The target is a response regulator from Alphaproteobacteria, and the chain shown may be only one domain of it.

Target sequence: MRTSLNLAPASSHAERSRPANDDPVRRGGDDSGPATILVVEDEVLIRLAVADYLRTCGYRVLEASTGEEAQAVFGNDEHIEVLLTDIDLGRGMNGFELARWARGQHPNVRIMLTSGVSRMAQTAGELCELPLFKKPYPHEQLAEEIRRRLNAMRHAGPGD

The binder is a minibinder of 63 residues, and it is the first baseline.

Starting binder sequence: MTQLEKLLQSRFELLLFMVRNAEKMGPPAKDFTQLLYLILEVQIEEERRRERRRRRGGHHRHQ

Modelled complex:
């Protein structure tokens, strides 16, 4: 059974690729790979919890503790589809400043700003579509439905 | 707002989120939100300890 929760191949990337798919490695490489989220949060335990949850949902997750570190991660990884950042990052660049920079430098990245733990939990839940299935479903059909929803998120959210 | 007030607000808002979404959350989401709640509890206790130290230090110095 193919249970991959990757975004790229099922959503006809080409017709919407102008703004939504500027990650060259993902476009030219492994289309079966998971969507990548960069999580930016200065509190280490909150960041680890959020990243772990998103990984459980099938995302590839990169982490940064500061806005400056996040900028460096963007410089090293061309496949970031979502920037999830807290507004308050302590010292240095805050999440608004990071978001403005990312919009200018990486216009196809979906930017999700959060203010505090509750909003970050809500945003992570939306990205995982809050596990809607309280009961087991047939594995193949469930995997395809989840993959289709993740593909829609990658192409519809940031681009639209 | 003080740091403690911000943390208490965050805990309250997280609790409301958990209650509003209780029926929609499966075990991974429940574990995740419960972990975040515990992290906030630790941070609140740490900040209460810091505030107690500031009050004691302030009384010692020049209050």

The structures and outcomes described here were all computed with a structure prediction model, not measured, and real binding may differ.

## Variant 1: Ala29Phe

Residue 29 sits on the binder's second helix. In the baseline, Ala29 lay against Leu130 and Pro131 of the target, offering them only a small methyl group. The replacement put a large aromatic ring there.

The variant ranked far higher and became the new baseline. The binder's pose shifted, and Phe29 now packed against the target's Tyr53, Ala121 and Gly125. A likely reason is that the ring buried much more nonpolar surface than alanine could, with an aromatic partner in Tyr53.

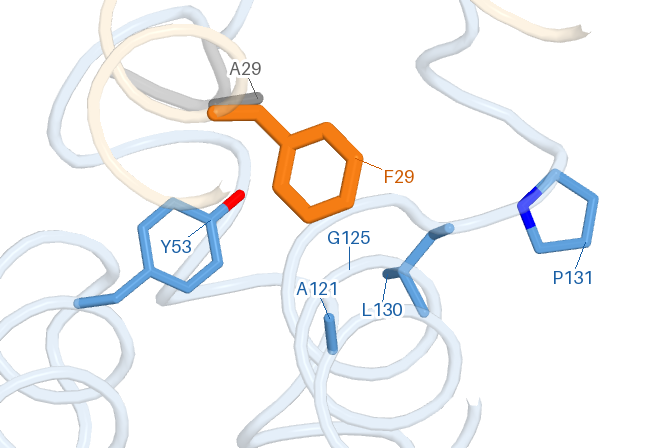
Close-up of Ala29Phe, with the old side chain in gray, the new one in orange, and the target's Tyr53, Ala121, Gly125, Leu130 and Pro131 in blue. Throughout, dashed lines are the polar contacts of just the one model drawn; the text goes by what most predictions agree on, which may be fewer bonds.

## Variant 2: Phe17Ile and Gln43Glu

Phe17, on the binder's first helix, rested on the target's Gln122. Gln43, on the second helix, hydrogen-bonded to the target's Glu43, which happens to share its number. The replacements made residue 17 a smaller, non-aromatic side chain and residue 43 a negatively charged one.

This was a poorer predicted binder, so the baseline stayed as it was. Ile17 touched Ser118 instead of Gln122, and the binder's Glu43 sat close to the target's Glu43. Two like charges probably repelled each other, although the shared outcome cannot be pinned on either replacement. A hydrogen bond gained between the binder's Glu13 and the target's Ser118 did not make up the difference.

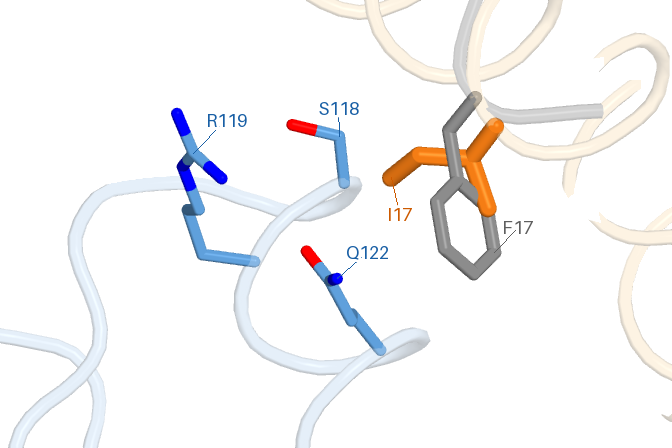
Close-up of Phe17Ile, with the target's Ser118, Arg119 and Gln122.

## Variant 3: Glu13Gln and Leu36Gly

Glu13, on the first helix, made only slight contact with the target's Ser118. Leu36, on the second helix, was more deeply involved, packing against Ile46, Val117 and Ala121. Here glutamine replaced the glutamate, removing its charge, and glycine replaced the leucine, removing its whole side chain.

Predicted affinity decreased greatly, and the baseline was kept. The model settled on no reliable placement for this variant, so its new contacts cannot be read. The loss of leucine's nonpolar bulk may well have mattered, but the two replacements were never separated.

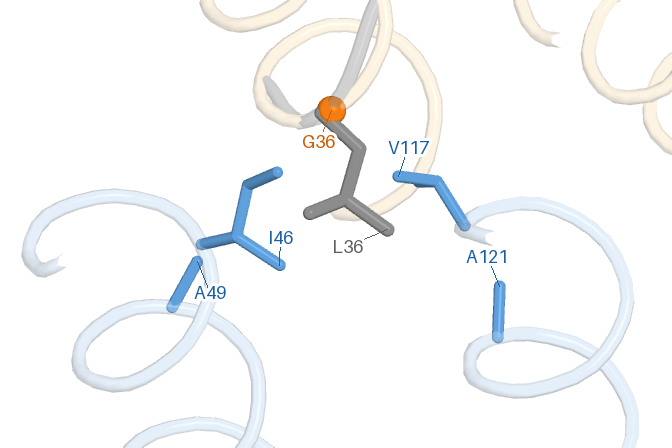
Close-up of Leu36Gly, laid onto the earlier design's pose, with the target's Ile46, Ala49, Val117 and Ala121.

## Variant 4: Glu13Ile and Leu35Gln

Glu13 again started from its slight contact with the target's Ser118. Leu35, on the second helix, packed against the target's Ala49. The replacements swapped polarity in both places: a charged residue became nonpolar, and a nonpolar one became polar.

The variant ranked far lower and was not carried forward. Its predicted position was too uncertain to show what either new side chain touched. Polar glutamine is a doubtful partner for nonpolar Ala49, which may be part of the cause, but Glu13Ile could have contributed as much.

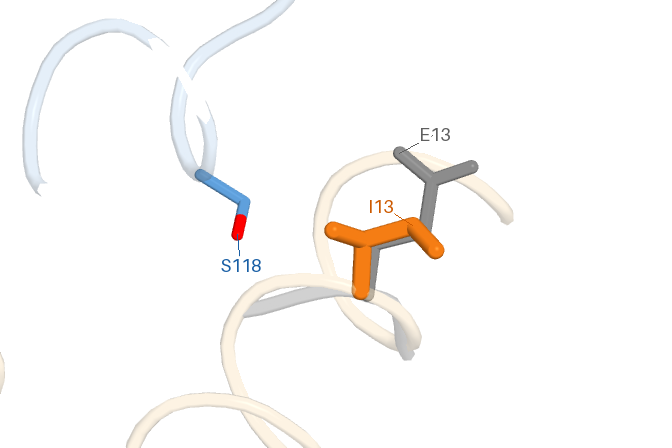
Close-up of Glu13Ile, laid onto the earlier design's pose, with the target's Ser118.

## Variant 5: Ser10Gln and Gln43Leu

Ser10, on the first helix, had no lasting contact with the target. Gln43 still held its hydrogen bond to the target's Glu43. The first replacement supplied a longer polar side chain, and the second exchanged a polar side chain for a nonpolar one.

This was a better predicted binder, and it became the new baseline. The side chain of Gln10 hydrogen-bonded to the backbone of the target's Val117, while Leu43 packed against Glu43. Ile39 of the binder lost its contact with the target's Ile46. The extra reach of Gln10 plausibly helped, but the gain belongs to the pair.

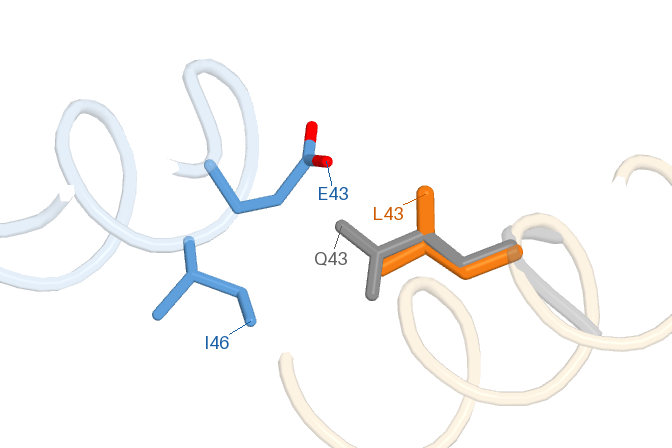
Close-up of Gln43Leu, with the old binder laid onto the new pose and the target's Glu43 and Ile46.

## Variant 6: Leu36Tyr

Leu36 packed against the target's Ile46, Val117 and Ala121. The single replacement brought in a bulkier aromatic side chain carrying a hydroxyl group.

Predicted affinity decreased greatly, leaving the baseline in place. No dependable arrangement was predicted, so the fate of Tyr36 is unknown. The likely reason is a poor match in size and polarity with these nonpolar neighbors.

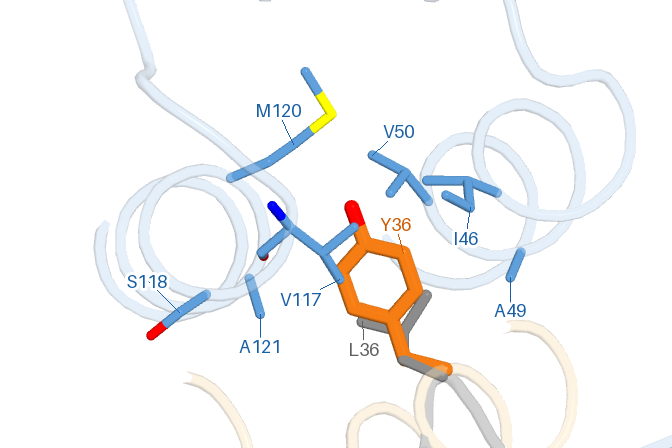
Close-up of Leu36Tyr, laid onto the earlier design's pose, with the target's Ile46, Ala49, Val50, Val117, Ser118, Met120 and Ala121.

## Variant 7: Gln10Tyr and Phe17Val

Gln10 hydrogen-bonded through its side chain to the backbone of the target's Val117, and Phe17 packed against Gln122. The replacements placed an aromatic residue at position 10 and a much smaller one at position 17.

The variant was a far poorer predicted binder, and the baseline did not change. The pose shifted. Tyr10 packed against Gly116 and Val117 but no longer made the hydrogen bond, while Val17 still touched Gln122. Losing that bond is one plausible cost; the smaller residue at 17 may be another.

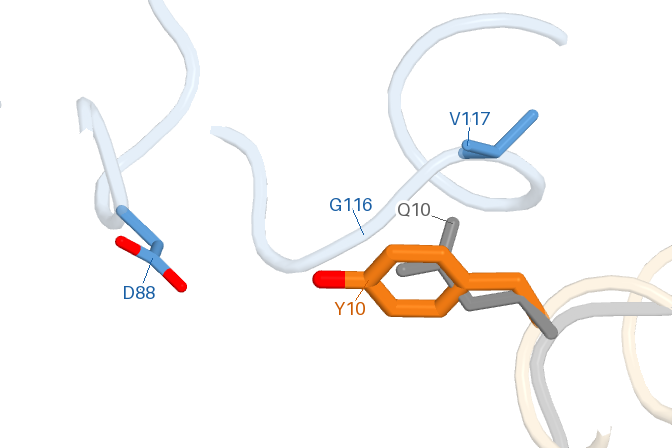
Close-up of Gln10Tyr, with the old binder laid onto the new pose and the target's Asp88, Gly116 and Val117.

## Variant 8: Glu13Gly and Leu14Arg

In this baseline, the backbone of Glu13 hydrogen-bonded to the target's Ser118, and the neighboring Leu14 packed against the same residue. The replacements stripped the side chain from position 13 and put a long, positively charged one at position 14.

It ranked far lower, so the earlier design was retained. The predicted placement was unreliable, and neither new contact can be described. Glycine may have loosened the helix, since it is the most flexible residue, but Leu14Arg could equally be responsible.

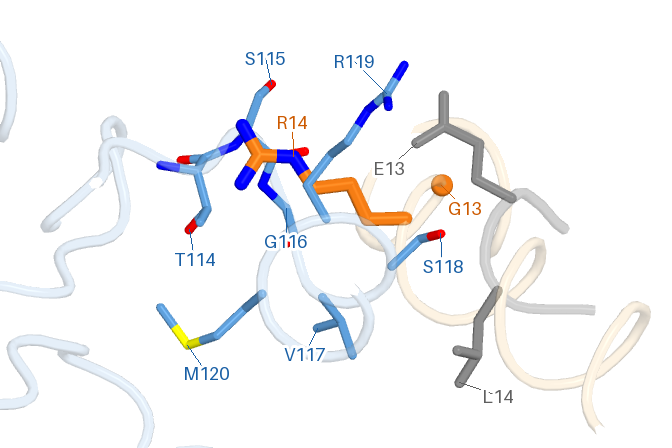
Close-up of Leu14Arg and Glu13Gly, laid onto the earlier design's pose, with the target's Thr114 to Met120.

## Variant 9: Pro28Gly

Pro28, on the second helix, made only marginal contact with the target's Tyr53. The replacement exchanged a rigid residue for a flexible one.

Predicted affinity was essentially unchanged, and the baseline stayed. Gly28 had the same marginal contact with Tyr53. The pose shifted, and the binder's Ile39 regained its contact with Ile46, without a visible benefit. The result fits a position that contributes little directly.

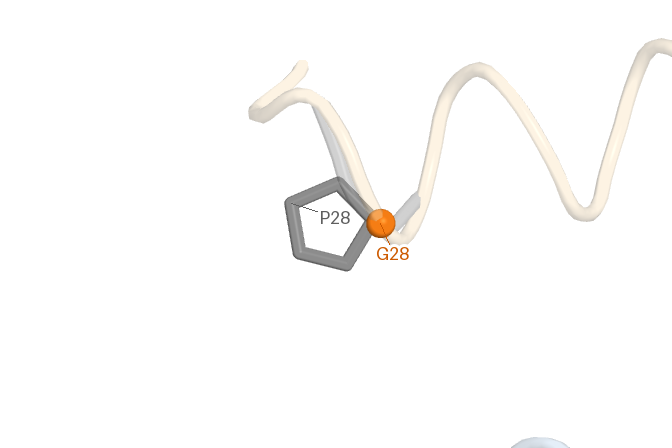
Close-up of Pro28Gly, where no target residue is close enough to be drawn.

## Variant 10: Val19Thr

Val19, on the first helix, had no lasting contact with the target. Threonine is similar in size but carries a hydroxyl group.

The variant ranked level with the baseline, which was kept. Thr19 made no lasting contact either, so the small change in polarity probably had nothing at the interface to act on.

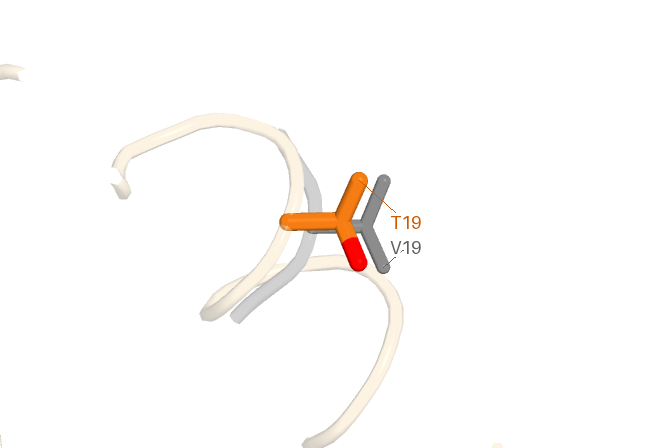
Close-up of Val19Thr, where no target residue is close enough to be drawn.

## Variant 11: Gln10Leu and Leu14Ser

Gln10 held its hydrogen bond to the backbone of Val117, and Leu14 packed against Ser118 of the target. The replacements made position 10 nonpolar and position 14 small and polar.

This was a far poorer predicted binder, and it was set aside. The model gave no trustworthy pose from which to read contacts. Leucine's side chain cannot form the hydrogen bond that Gln10 made, a probable loss, though Leu14Ser also removed nonpolar surface.

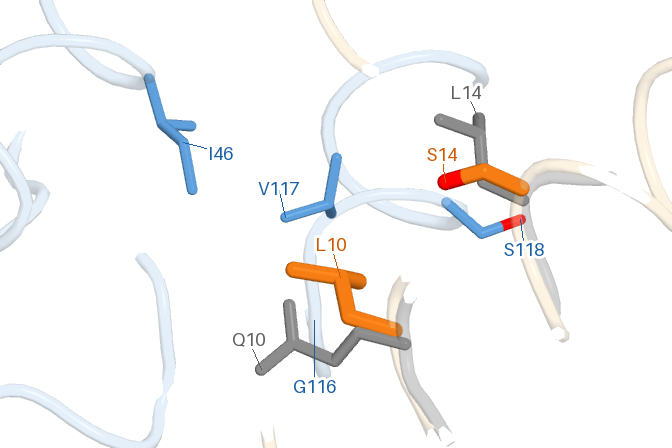
Close-up of Gln10Leu and Leu14Ser, laid onto the earlier design's pose, with the target's Ile46, Gly116, Val117 and Ser118.

## Variant 12: Glu13Ala and Phe32Tyr

The backbone of Glu13 hydrogen-bonded to Ser118. Phe32, on the second helix, had the broadest contacts of any binder residue, packing against the target's Ala49, Val50, Tyr53, Ala121 and Ala124. The replacements shortened the first side chain and added a hydroxyl group to the second.

Predicted affinity decreased greatly; the baseline remained. With no clear predicted pose, the new contacts are unknown. A hydroxyl group among mostly nonpolar neighbors may have been costly, but Glu13Ala changed at the same time.

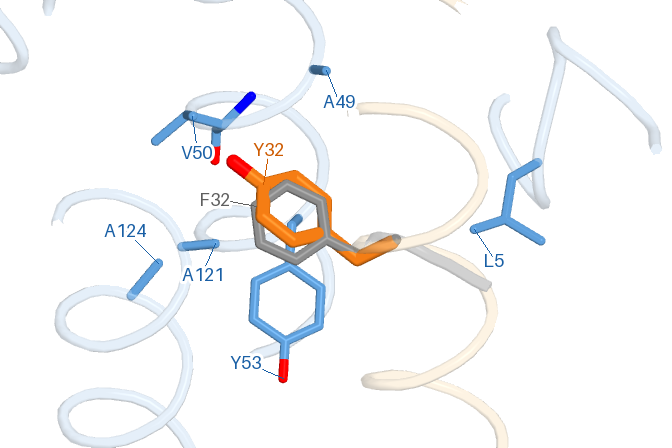
Close-up of Phe32Tyr, laid onto the earlier design's pose, with the target's Leu5, Ala49, Val50, Tyr53, Ala121 and Ala124.

## Variant 13: Gln10Met and Phe29Met

Gln10 hydrogen-bonded to the backbone of Val117, and Phe29 packed against Tyr53, Ala121 and Gly125 of the target. Both positions received methionine, which is nonpolar, flexible and not aromatic.

The variant ranked far lower and was not adopted. The pose shifted. Met10 touched Val117 without the hydrogen bond, Met29 kept all three of its predecessor's contacts, and the binder's Leu36 lost Ile46. The missing hydrogen bond and the missing aromatic ring are both plausible causes, and they cannot be told apart here.

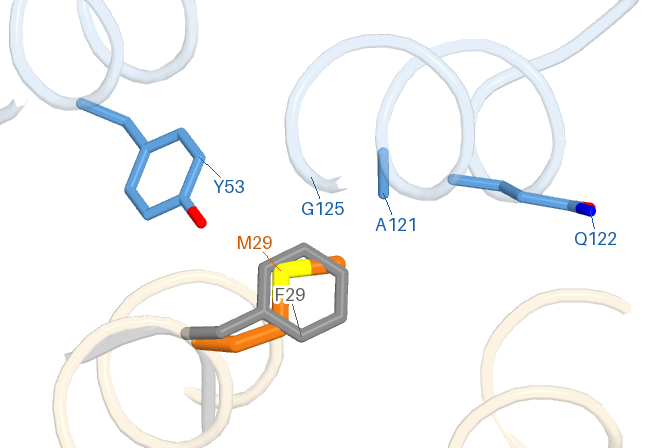
Close-up of Phe29Met, with the target's Tyr53, Ala121, Gln122 and Gly125.

## Variant 14: Lys30Arg

Lys30, on the second helix, had no lasting contact with the target. The replacement kept the positive charge.

There was no meaningful change in rank, and the baseline stood. Arg30 found no lasting contact, although the pose shifted. Keeping the charge at a position away from the interface is a likely reason for so little effect.

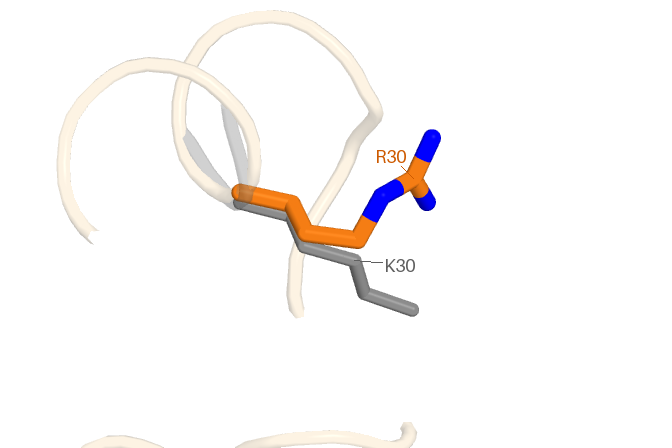
Close-up of Lys30Arg, where no target residue is close enough to be drawn.

## Variant 15: Gln10Leu and Asp31Ala

Gln10 supplied its side-chain hydrogen bond to the backbone of Val117, while Asp31, on the second helix, had no lasting contact with the target. Both replacements removed polar groups.

It was a far poorer predicted binder, and the baseline was unchanged. Its pose could not be predicted with confidence. The lost hydrogen bond at position 10 is a reasonable suspect, but the contacts do not show what Asp31Ala contributed.

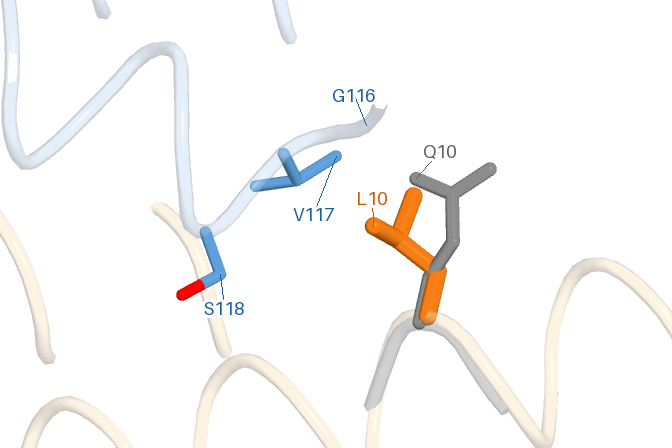
Close-up of Gln10Leu, laid onto the earlier design's pose, with the target's Gly116, Val117 and Ser118.

## Variant 16: Phe29Ala

Phe29 packed against the target's Tyr53, Ala121 and Gly125. This single replacement cut the side chain back to a methyl group.

Predicted affinity decreased, and the baseline kept its phenylalanine. Ala29 only grazed Tyr53. Ile39 regained Ile46, but that did not compensate. The loss of the ring's nonpolar surface is the likely reason.

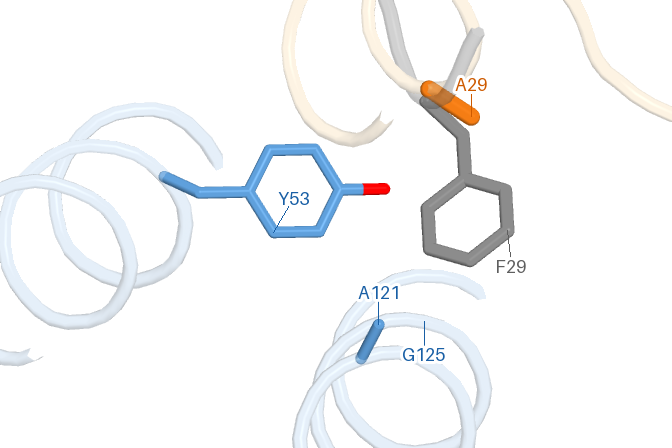
Close-up of Phe29Ala, with the target's Tyr53, Ala121 and Gly125.

## Variant 17: Phe17Tyr and Leu35Ile

Phe17 packed against the target's Gln122, and Leu35 against Ala49. The replacements were conservative: one aromatic residue for another, and one branched nonpolar residue for another.

The variant ranked about equal to the baseline, which was retained. Tyr17 still packed against Gln122, Ile35 made fainter contact with Ala49, and Ile39 regained Ile46. Preserving the aromatic and nonpolar character of the two positions probably explains the small effect.

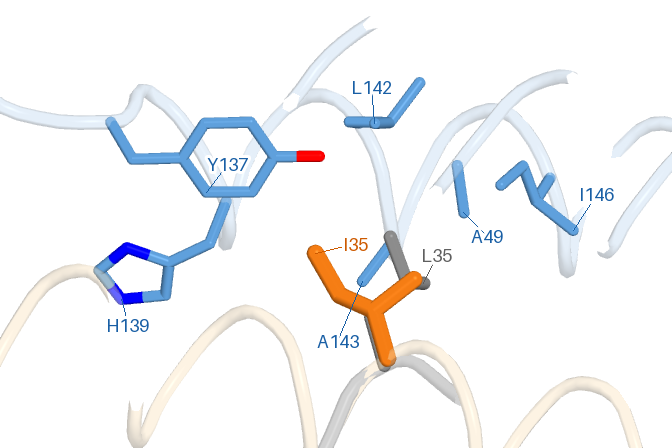
Close-up of Leu35Ile, with the old binder laid onto the new pose and the target's Ala49, Tyr137, His139, Leu142, Ala143 and Ile146.

## Variant 18: Leu38Glu

Leu38, on the second helix, had no lasting contact with the target. The replacement turned a nonpolar side chain into a negatively charged one.

Predicted affinity held steady, and the baseline was not replaced. Glu38 made no lasting contact either, which suggests that this position lies outside the working interface.

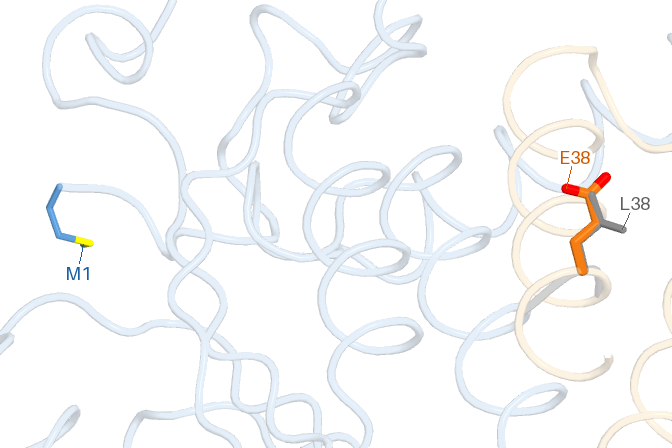
Close-up of Leu38Glu, with the target's Met1.

## Variant 19: Gln10Glu

Gln10 hydrogen-bonded through its side chain to the backbone of Val117. Glutamate is nearly the same size but negatively charged.

The variant was neither a better nor a poorer predicted binder, so the baseline stayed. Glu10 kept the hydrogen bond to Val117 and also packed against Gly116. Retaining that bond probably offset any effect of the added charge.

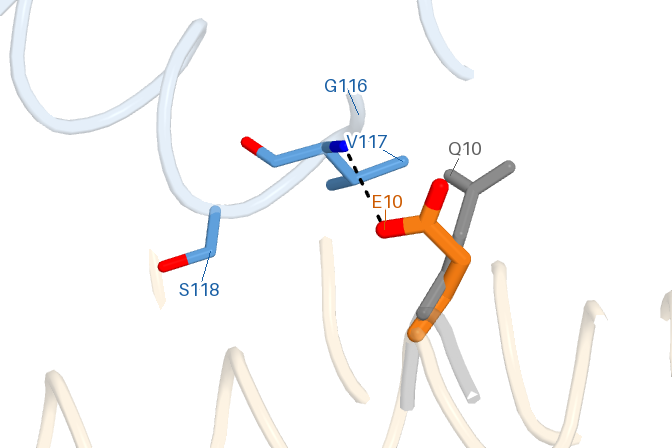
Close-up of Gln10Glu, with the target's Gly116, Val117 and Ser118.

## The best design

The best design overall was variant 5, which carried Ala29Phe, Ser10Gln and Gln43Leu. It ranked far higher than the starting binder.

Final binder sequence: MTQLEKLLQQRFELLLFMVRNAEKMGPPFKDFTQLLYLILEVLIEEERRRERRRRRGGHHRHQ

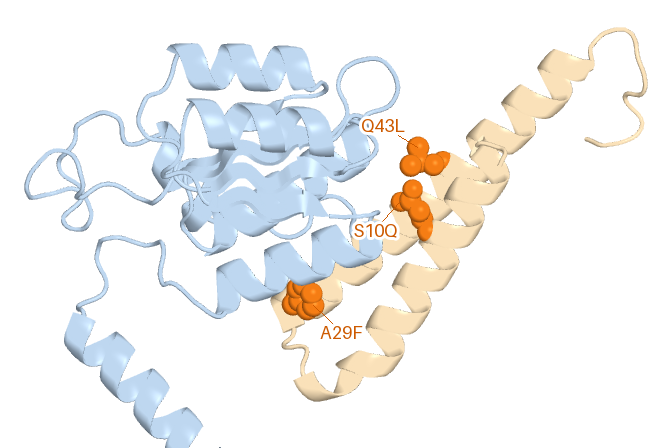
The whole final complex, with the target in pale blue, the binder in pale orange, and the side chains that differ from the start as orange spheres.

## What this target wants from a binder

The predictions favor a second helix that presents a nonpolar face to the target. Position 29 has the clearest support: phenylalanine beat alanine in both directions, packing against Tyr53, Ala121 and Gly125. Position 36 favors leucine against Ile46, Val117 and Ala121. Tyrosine alone was far worse there, and glycine appeared in a failing pair. Phe32 has the widest contacts and is best kept, though its only replacement was tested alongside another. Position 35 seems to accept leucine or isoleucine, while glutamine is doubtful. At position 43, leucine came with a gain and glutamate, facing the target's Glu43, with a loss, each time in a pair.

On the first helix, position 10 favors a side chain that can hydrogen-bond to the backbone of Val117. Glutamine and glutamate both did so; tyrosine, leucine and methionine appeared only in pairs that fared far worse. Position 17 appears to favor an aromatic residue beside Gln122. Glu13 and Leu14, both at Ser118, are safest left alone, because every pair that altered them ranked lower, though none isolated either one.

Positions 19, 28, 30 and 38 tolerated the single replacements tried, so they offer freedom but little predicted gain. The main things to avoid are polar or badly sized side chains on the nonpolar face, negative charge near the target's Glu43, and the loss of the hydrogen bond at position 10.